# Antibody loops against an acyl carrier protein

The target is an acyl carrier protein from Micromonosporaceae, a type of protein that holds growing acyl chains during biosynthesis. The site centres on a short loop and the helix that follows it, with neighbouring helices and loops on either side.

Target: MTADAIPPTEDIQQWLTERVAHYLDRAIADIEPDVPLAEYGVDSVYVASVFGEAEERYGVRLEPATAWDHPTVEALSKHLHSLLVLPAAPAEVPVGRAPE

Starting antibody Fv: VH: EVQLLESGGGLVQPGGSLRLSCAASGFTFSSYAMAWVRQAPGKGLEWVSLLVGSGGYAYYADSVKGRFTISRDNSKNTLFLQMNRLRVEDTAVYFCVRLGPHGSSQDELWGRGTLVTVSS VL: DIQMTQSPSTLSASVGDRVTMTCRASQTISKLLAWYQQKPGKAPKLLIYQASTLQSGIPSRFSGSGSGTEFTLTISSLQPDDVATYYCQQRLLLFTFGLGTKVEIK

Folding the sequences together gives this model.
């Protein structure tokens, strides 16, 4: 896992806002960084999709409970940034990726 | 026509294995998260597994972790459930479910189900 | 794990009655609750999502309410076609279904 440049929290927040807006089919401006995602109707399906993209983009594995512990775009962005700056960034192998 | 068609159910002994398939048609399969939900005869609904559109991120109910593997082949529009070390309590109708990453529940679609019977 | 408790387990009412059933979550799930209708031998049909939003094509006699831990499905005037089992489902932490409420006509 290589992270030659760690993006600032602001860049992660912009990316997360865009992905949440995409999955909700809403304008980016409609997503407030400090509003709990559950208030927008973001459920486990949306969370799984966003977390899968975050793993691809940033190389971190996120558990479903993470969205509950960090329920806003702002909180998730800070948490994701904190995972990137830690030494040893363990990522579990995604279950269900199988060659056929 | 938008369809989900499950297959691969049948009778199997405890400890055996079975692989379910769900053939999808009429929509862009790779854009959708998919799930398996089961229902034991005369009982309620139990979610089994969830897989994102890319196939890279899966979740499992505790009751099946380590025994079941969800996967998909987006080039063939097919979802799979590999079931190993089957137990009598895995006996159920297994439904393939399309869940959307979008907020519209109009995208949710259920197959008709396939029966798995685990019995000696 | 989030437990979902439905009550009553069986509900008998006359055609035209207003019927109400409840679903309680073991912890707050905000509004991330769905209601399903299932008839014997059929796949479940989504009625309500996000606690109160009616799915397209579902009759307006169905409505949902609640947030947090307590949720209600109401049928304003029971029809024969509404004889079914109704399940709630939380969607905050993966999924959990309730055990169902079976609705019968007297």
């Amino acid at each position: 896992m290589t992270a030659d440049a760690i993006p600032p929290t602001e860049d992660i927040q912009q990316w997360l806002t865009e992905r949440v807006a995409h999955y909700l089919d809403r304008a980016i401006a409609d997503i407030e960084p400090d509003v709990p995602l559950a208030e927008y109707g973001v459920d486990s399906v949306y969370v799984a999709s966003v977390f899968g993209e975050a793993e691809e983009r940033y190389g971190v594995r996120l558990e479903p409970a993470t969205a509950w512990d960090h329920p806003t775009v702002e909180a998730l962005s800070k948490h994701l940034h904190s995972l990137l700056v830690l030494p040893a960034a363990p990522a579990e192998v995604p279950v269900g990726r199988a060659p056929e | 026509e938008v369809q989900l068609l499950e297959s691969g159910g049948g009778l199997v002994q405890p400890g055996g294995s079975l692989r379910l398939s769900c053939a999808a048609s009429g929509f862009t399969f790779s854009s959708y998260a998919m799930a398996w939900v089961r229902q034991a005869p005369g009982k309620g609904l139990e979610w089994v597994s969830l897989l994102v559109g890319s196939g890279g991120y899966a979740y499992y109910a505790d009751s099946v972790k380590g025994r079941f593997t969800i996967s998909r082949d987006n080039s063939k529009n097919t979802l799979f459930l590999q079931m190993n070390r089957l137990r009598v309590e895995d006996t159920a109708v297994y439904f393939c479910v399309r869940l959307g990453p979008h907020g519209s529940s109009q995208d949710e679609l259920w197959g008709r189900g396939t029966l798995v019977t685990v019995s000696s | 794990d989030i437990q979902m408790t439905q009550s009553p387990s069986t509900l008998s009412a006359s055609v035209g009655d207003r019927v109400t059933m409840t679903c309680r979550a073991s912890q707050t799930i905000s509004k991330l609750l769905a209601w399903y209708q299932q008839k014997p031998g059929k796949a479940p049909k989504l009625l309500i999502y996000q606690a109160s939003t009616l799915q397209s094509g579902i009759p307006s006699r169905f409505s949902g309410s609640g947030s947090g831990t307590e949720f209600t499905l109401t049928i304003s005037s029971l029809q024969p076609d509404d004889v079914a089992t109704y399940y709630c489902q939380q969607r905050l932490l993966l999924f959990t279904f309730g055990l169902g409420t079976k609705v019968e006509i007297k």

Every structure and outcome here is computed by structure prediction, and no binding has been measured. H: and L: mark the antibody's heavy and light chains, each numbered sequentially; residues without a prefix belong to the target. Each design is built from, and compared with, the best so far, called the incumbent.

## CDR-H2 and the light-chain loops

Design 1. Would you expect L:S30→K with L:L93→H to destabilise the complex?

Prediction: Yes, it is likely destabilised. In CDR-L1, serine rests against A38, which lysine only grazes. In CDR-L3, leucine covers P64 and A65, while histidine leaves them and just brushes S44. Lost nonpolar packing is a plausible cause, though either substitution could be responsible.

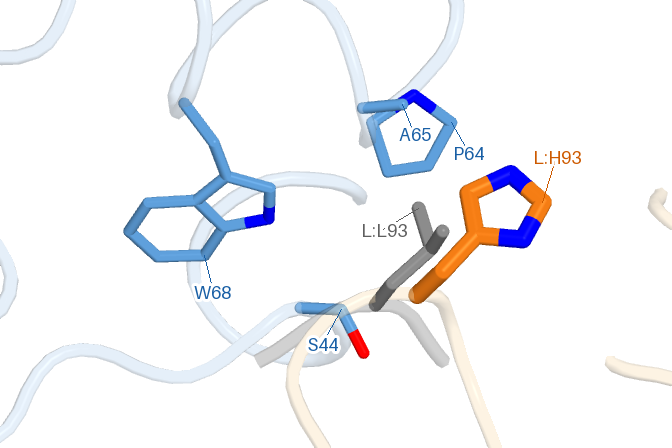
L:L93→H near S44, P64, A65 and W68, with the old side chain gray, the new one orange and target residues blue. In every panel, a dashed line is a polar contact in that particular model; the description keeps to bonds found in a majority of the models.

Design 2. What is the binding outcome of H:L51→I with H:S54→G?

Prediction: No meaningful shift. Neither CDR-H2 position holds a steady target contact before or after, which probably explains the indifference. The starting design remains the incumbent.

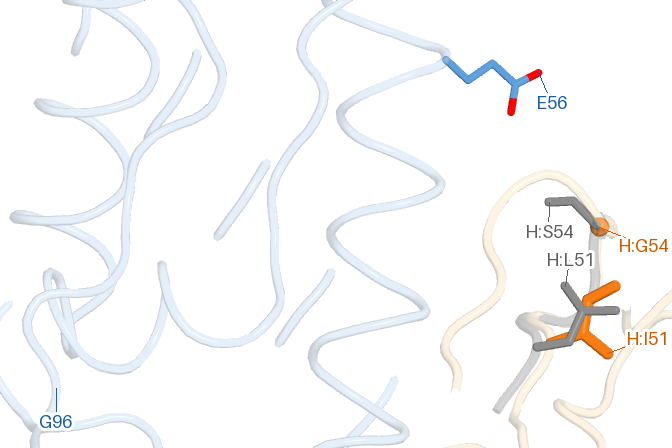
H:L51→I and H:S54→G, shown with E56 and G96.

Design 3. Could L:L92→Y cost the binder some of its grip?

Prediction: No, the grip tightens. Leucine already lies against W68 and has a backbone hydrogen bond to S44. Tyrosine keeps both and adds a backbone hydrogen bond to W68. Its broad ring may seat CDR-L3 better against the tryptophan. This design becomes the incumbent.

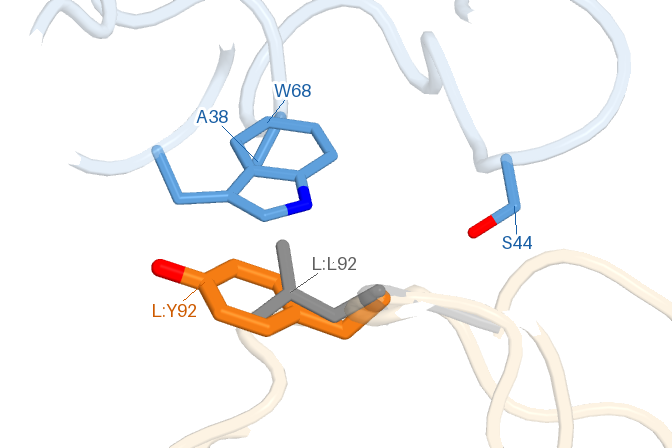
L:L92→Y beside A38, S44 and W68.

Design 4. By your best estimate, does H:Y57→D strengthen, weaken or preserve binding?

Prediction: It preserves binding. Tyrosine contacts F51, G52 and E55 and hydrogen-bonds to the L62 backbone. Aspartate gives these up and sits near the like-charged E55, but forms a salt bridge with R61, which may offset the losses. The incumbent keeps tyrosine.

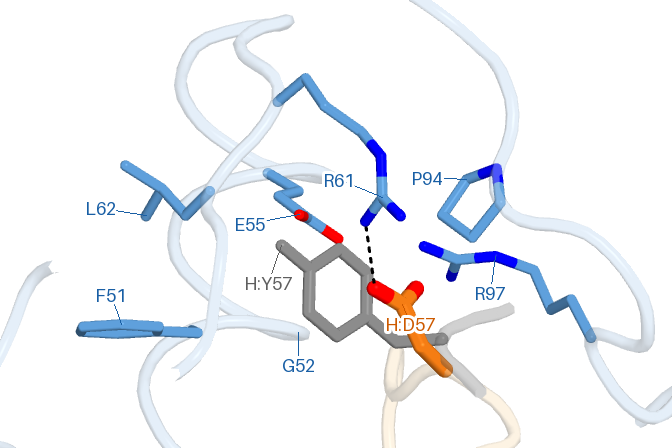
H:Y57→D with F51, G52, E55, R61 and L62.

## The target's A38–S44 stretch and W68

Design 5. Is L:L32→N likely to destabilise the complex?

Prediction: Yes, stability likely falls. This CDR-L1 leucine spans A38, G41, V42, D43 and W68; asparagine retains only D43. The antibody shifts, losing hydrogen bonds from L:K31 to the E39 backbone and from the L:Y92 backbone to S44. A polar amide seems a poor filler for this largely nonpolar patch.

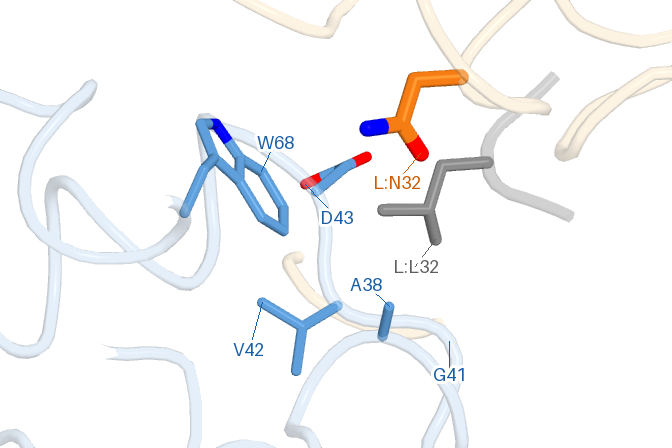
L:L32→N among A38, G41, V42, D43 and W68.

Design 6. What happens to binding with L:R91→G and L:Y92→G?

Prediction: A reduction. Glycine at L:91 preserves the backbone hydrogen bonds with S44 but loses arginine's packing and salt bridge with D43. Glycine at L:92 hardly reaches S44 or W68. Both losses may matter, as may the added flexibility of adjacent glycines.

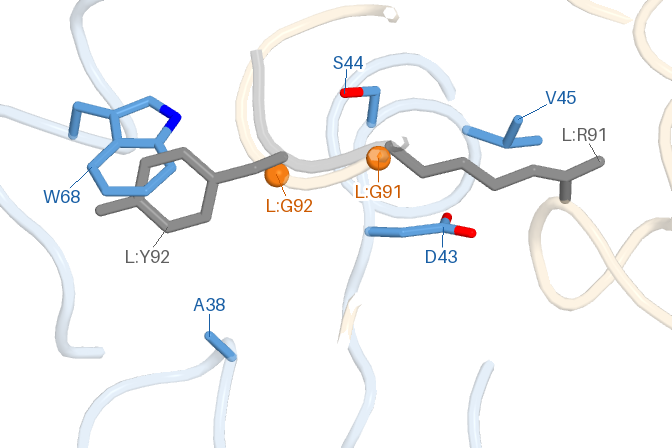
L:R91→G and L:Y92→G near D43, S44, V45 and W68.

Design 7. Could H:G56→D with L:L32→D loosen the binder's hold?

Prediction: Yes, it loosens greatly. The model cannot place the antibody with confidence, so there are no new contacts to read. H:G56 has no steady contact to lose, whereas L:32 trades a well-packed leucine for a negative charge near D43. That makes L:32 the likelier culprit, though the pair is not separated.

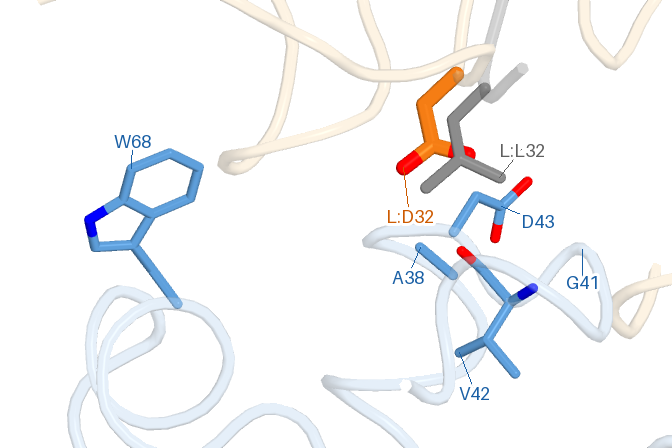
L:L32→D with A38, G41, V42, D43 and W68.

Design 8. Would you estimate that H:H102→W with L:L32→F strengthens, weakens or preserves binding?

Prediction: It weakens binding. In CDR-H3, histidine lies against H22 and Y23, but tryptophan merely skims Y46. Phenylalanine keeps the leucine's partners except G41. The antibody moves, and H:Y57 loses F51 and its hydrogen bond to L62. Either larger ring could be hard to accommodate.

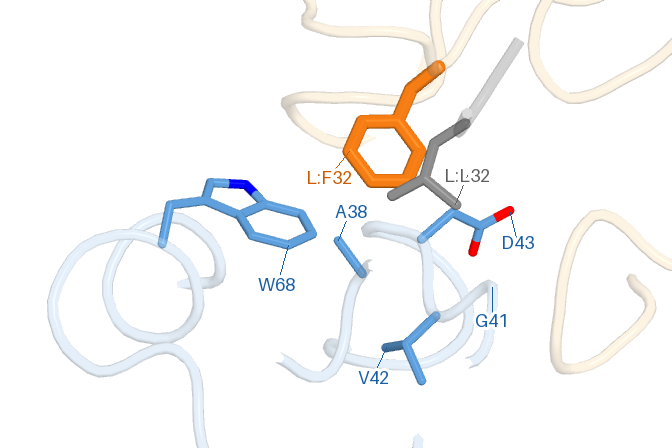
L:L32→F beside A38, G41, V42, D43 and W68.

Design 9. Would you expect L:Y92→S with L:L94→F to destabilise the complex?

Prediction: Yes, the complex is likely less stable. Serine gives up tyrosine's W68 packing and backbone hydrogen bonds. Phenylalanine reproduces leucine's P64 packing and backbone bond to S44, although neighbouring L:L93 slips off P64. The contacts point towards the small side chain at L:92, without isolating it.

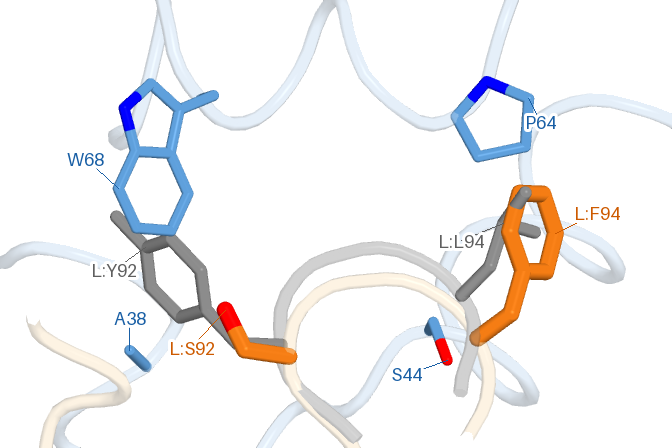
L:Y92→S and L:L94→F near A38, S44, P64 and W68.

Design 10. What is the binding outcome of L:L32→F alone?

Prediction: A reduction. The ring reaches A38, D43 and W68 but misses G41 and V42. The antibody shifts, gaining some heavy-chain packing while losing the same hydrogen bonds as with asparagine. Since both replacements fare worse, this spot seems to need leucine's shape as well as its hydrophobicity.

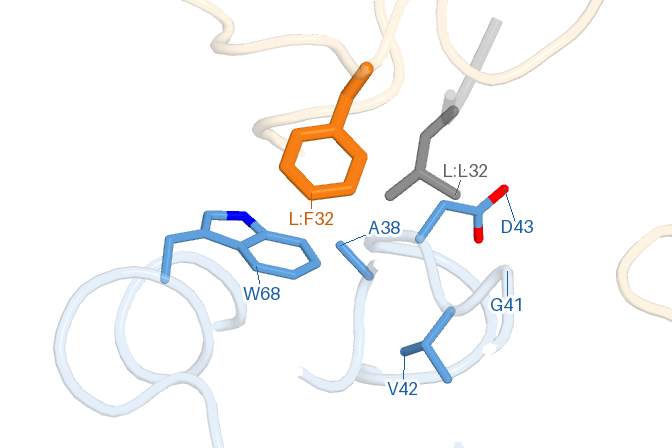
L:L32→F, as a single substitution, with A38, G41, V42, D43 and W68.

## Around V45 and Y46

Design 11. Could H:L99→G with L:L93→I cost the binder some grip?

Prediction: Yes, the grip loosens. Glycine removes the CDR-H3 side chain that covers V45. Isoleucine, like histidine earlier, leaves P64 and A65, and only brushes S44 and W68. Either loss of packing could account for the result.

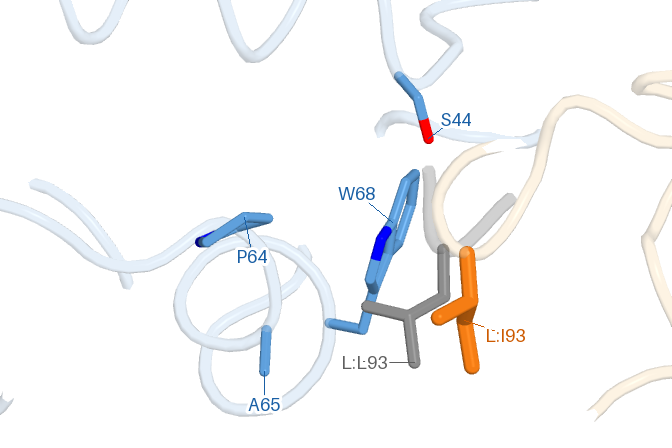
L:L93→I near S44, P64, A65 and W68.

Design 12. What is your best estimate for H:L99→I with H:G103→V: stronger, weaker or unchanged binding?

Prediction: Stronger, by this estimate. Isoleucine covers V45 as leucine does. Glycine at H:103 offers only a backbone hydrogen bond to Y46; valine nestles against L24, G41, V42 and Y46 and bonds backbone to backbone with Y23. The antibody repositions, and H:Y57 loses F51 and L62, but filling this nonpolar patch plausibly outweighs that. Both substitutions enter the incumbent.

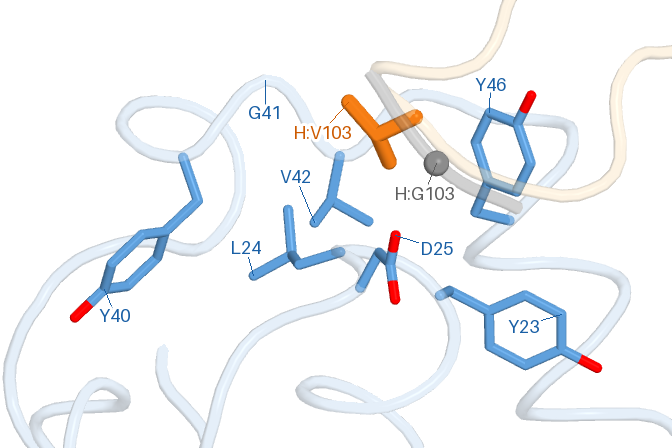
H:G103→V among Y23, L24, G41, V42 and Y46.

## The target's A48–W68 side

Design 13. Would you expect H:Y59→R with H:I99→L to destabilise the complex?

Prediction: No, it is likely stabilised. Tyrosine in CDR-H2 rests on A48 and P64. Arginine keeps P64, hydrogen-bonds to the L62 backbone and forms a salt bridge with E63. The restored leucine still covers V45, and H:Y57 regains F51 and L62. The charge pairing is an appealing explanation, though the reversion may contribute. Both are carried forward.

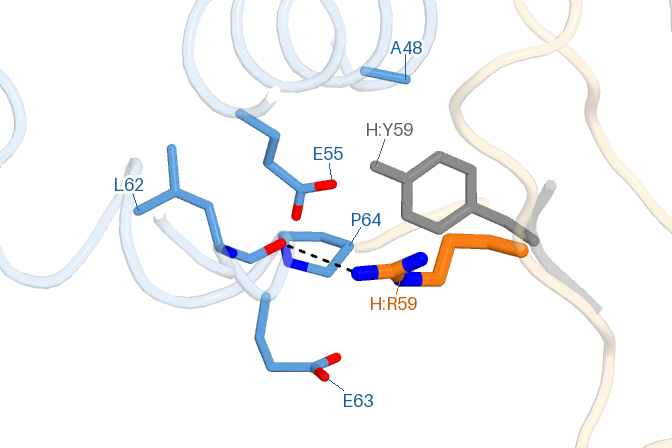
H:Y59→R with A48, L62, E63 and P64.

Design 14. How does binding respond to L:Y92→R?

Prediction: No meaningful shift. Arginine matches tyrosine's W68 packing and backbone hydrogen bonds to S44 and W68. Its long chain and flat guanidinium group can lie against a tryptophan, so reach may matter more than aromaticity. Tyrosine stays.

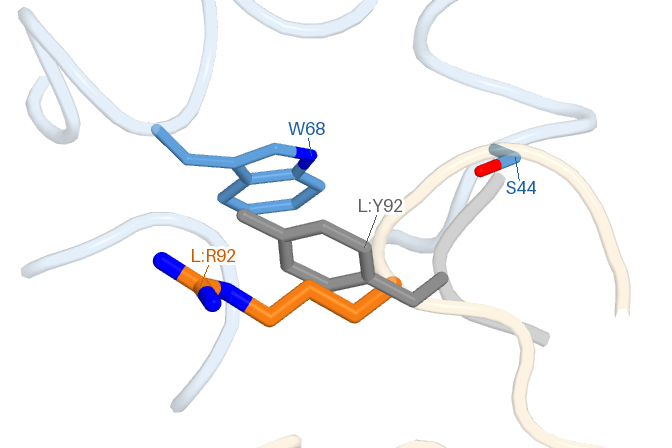
L:Y92→R beside S44 and W68.

Design 15. Could H:Y57→V with L:S30→I weaken the binder's grip?

Prediction: Yes, by a large margin. Isoleucine settles against A38 and E39, where serine now only grazes A38. Valine, however, loses tyrosine's packing and L62 hydrogen bond, hardly reaching A48 and G52. H:R59 also loses its bonds to L62 and E63, and H:Q106 its bond to Y46. Unlike aspartate earlier, valine offers no compensating salt bridge, which may explain the drop, though L:S30→I could share the blame.

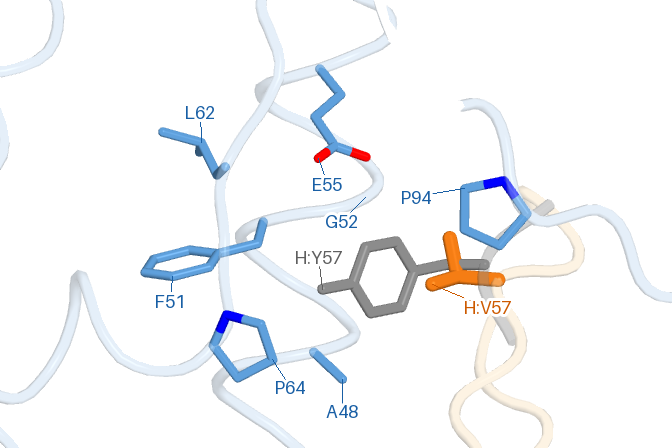
H:Y57→V with A48, F51, G52, E55 and L62.

## The whole interface

Design 13 is the best overall, with a confidently modelled interface and a far better predicted outcome than the start. It carries L:L92→Y, H:G103→V and H:Y59→R.

Final Fv: VH: EVQLLESGGGLVQPGGSLRLSCAASGFTFSSYAMAWVRQAPGKGLEWVSLLVGSGGYARYADSVKGRFTISRDNSKNTLFLQMNRLRVEDTAVYFCVRLGPHVSSQDELWGRGTLVTVSS VL: DIQMTQSPSTLSASVGDRVTMTCRASQTISKLLAWYQQKPGKAPKLLIYQASTLQSGIPSRFSGSGSGTEFTLTISSLQPDDVATYYCQQRYLLFTFGLGTKVEIK

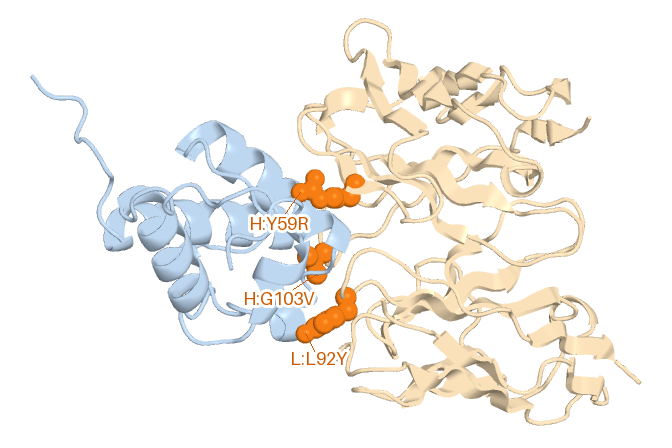
The final complex, with the target pale blue, the binder pale orange and side chains differing from the start as orange spheres.

The predictions favor a closely fitted nonpolar centre: leucine at L:32 across A38, G41, V42 and W68, valine at H:103 against L24 and Y46, and leucine or isoleucine at H:99 over V45. CDR-L3 fares best with its backbone bonded to S44, tyrosine or arginine at L:92 against W68, and leucine at L:93 on P64 and A65.

They also favor arginines at L:91 and H:59 facing the acidic D43 and E63, and a side chain at H:57 that either packs broadly or pairs with R61. Much of this evidence comes from paired substitutions.

The clearest thing to avoid is a polar or aromatic replacement at L:32. Glycine at L:91, L:92 or H:99, serine at L:92, tryptophan at H:102 and valine at H:57 are also suspect, since each appears only in designs predicted to bind less well.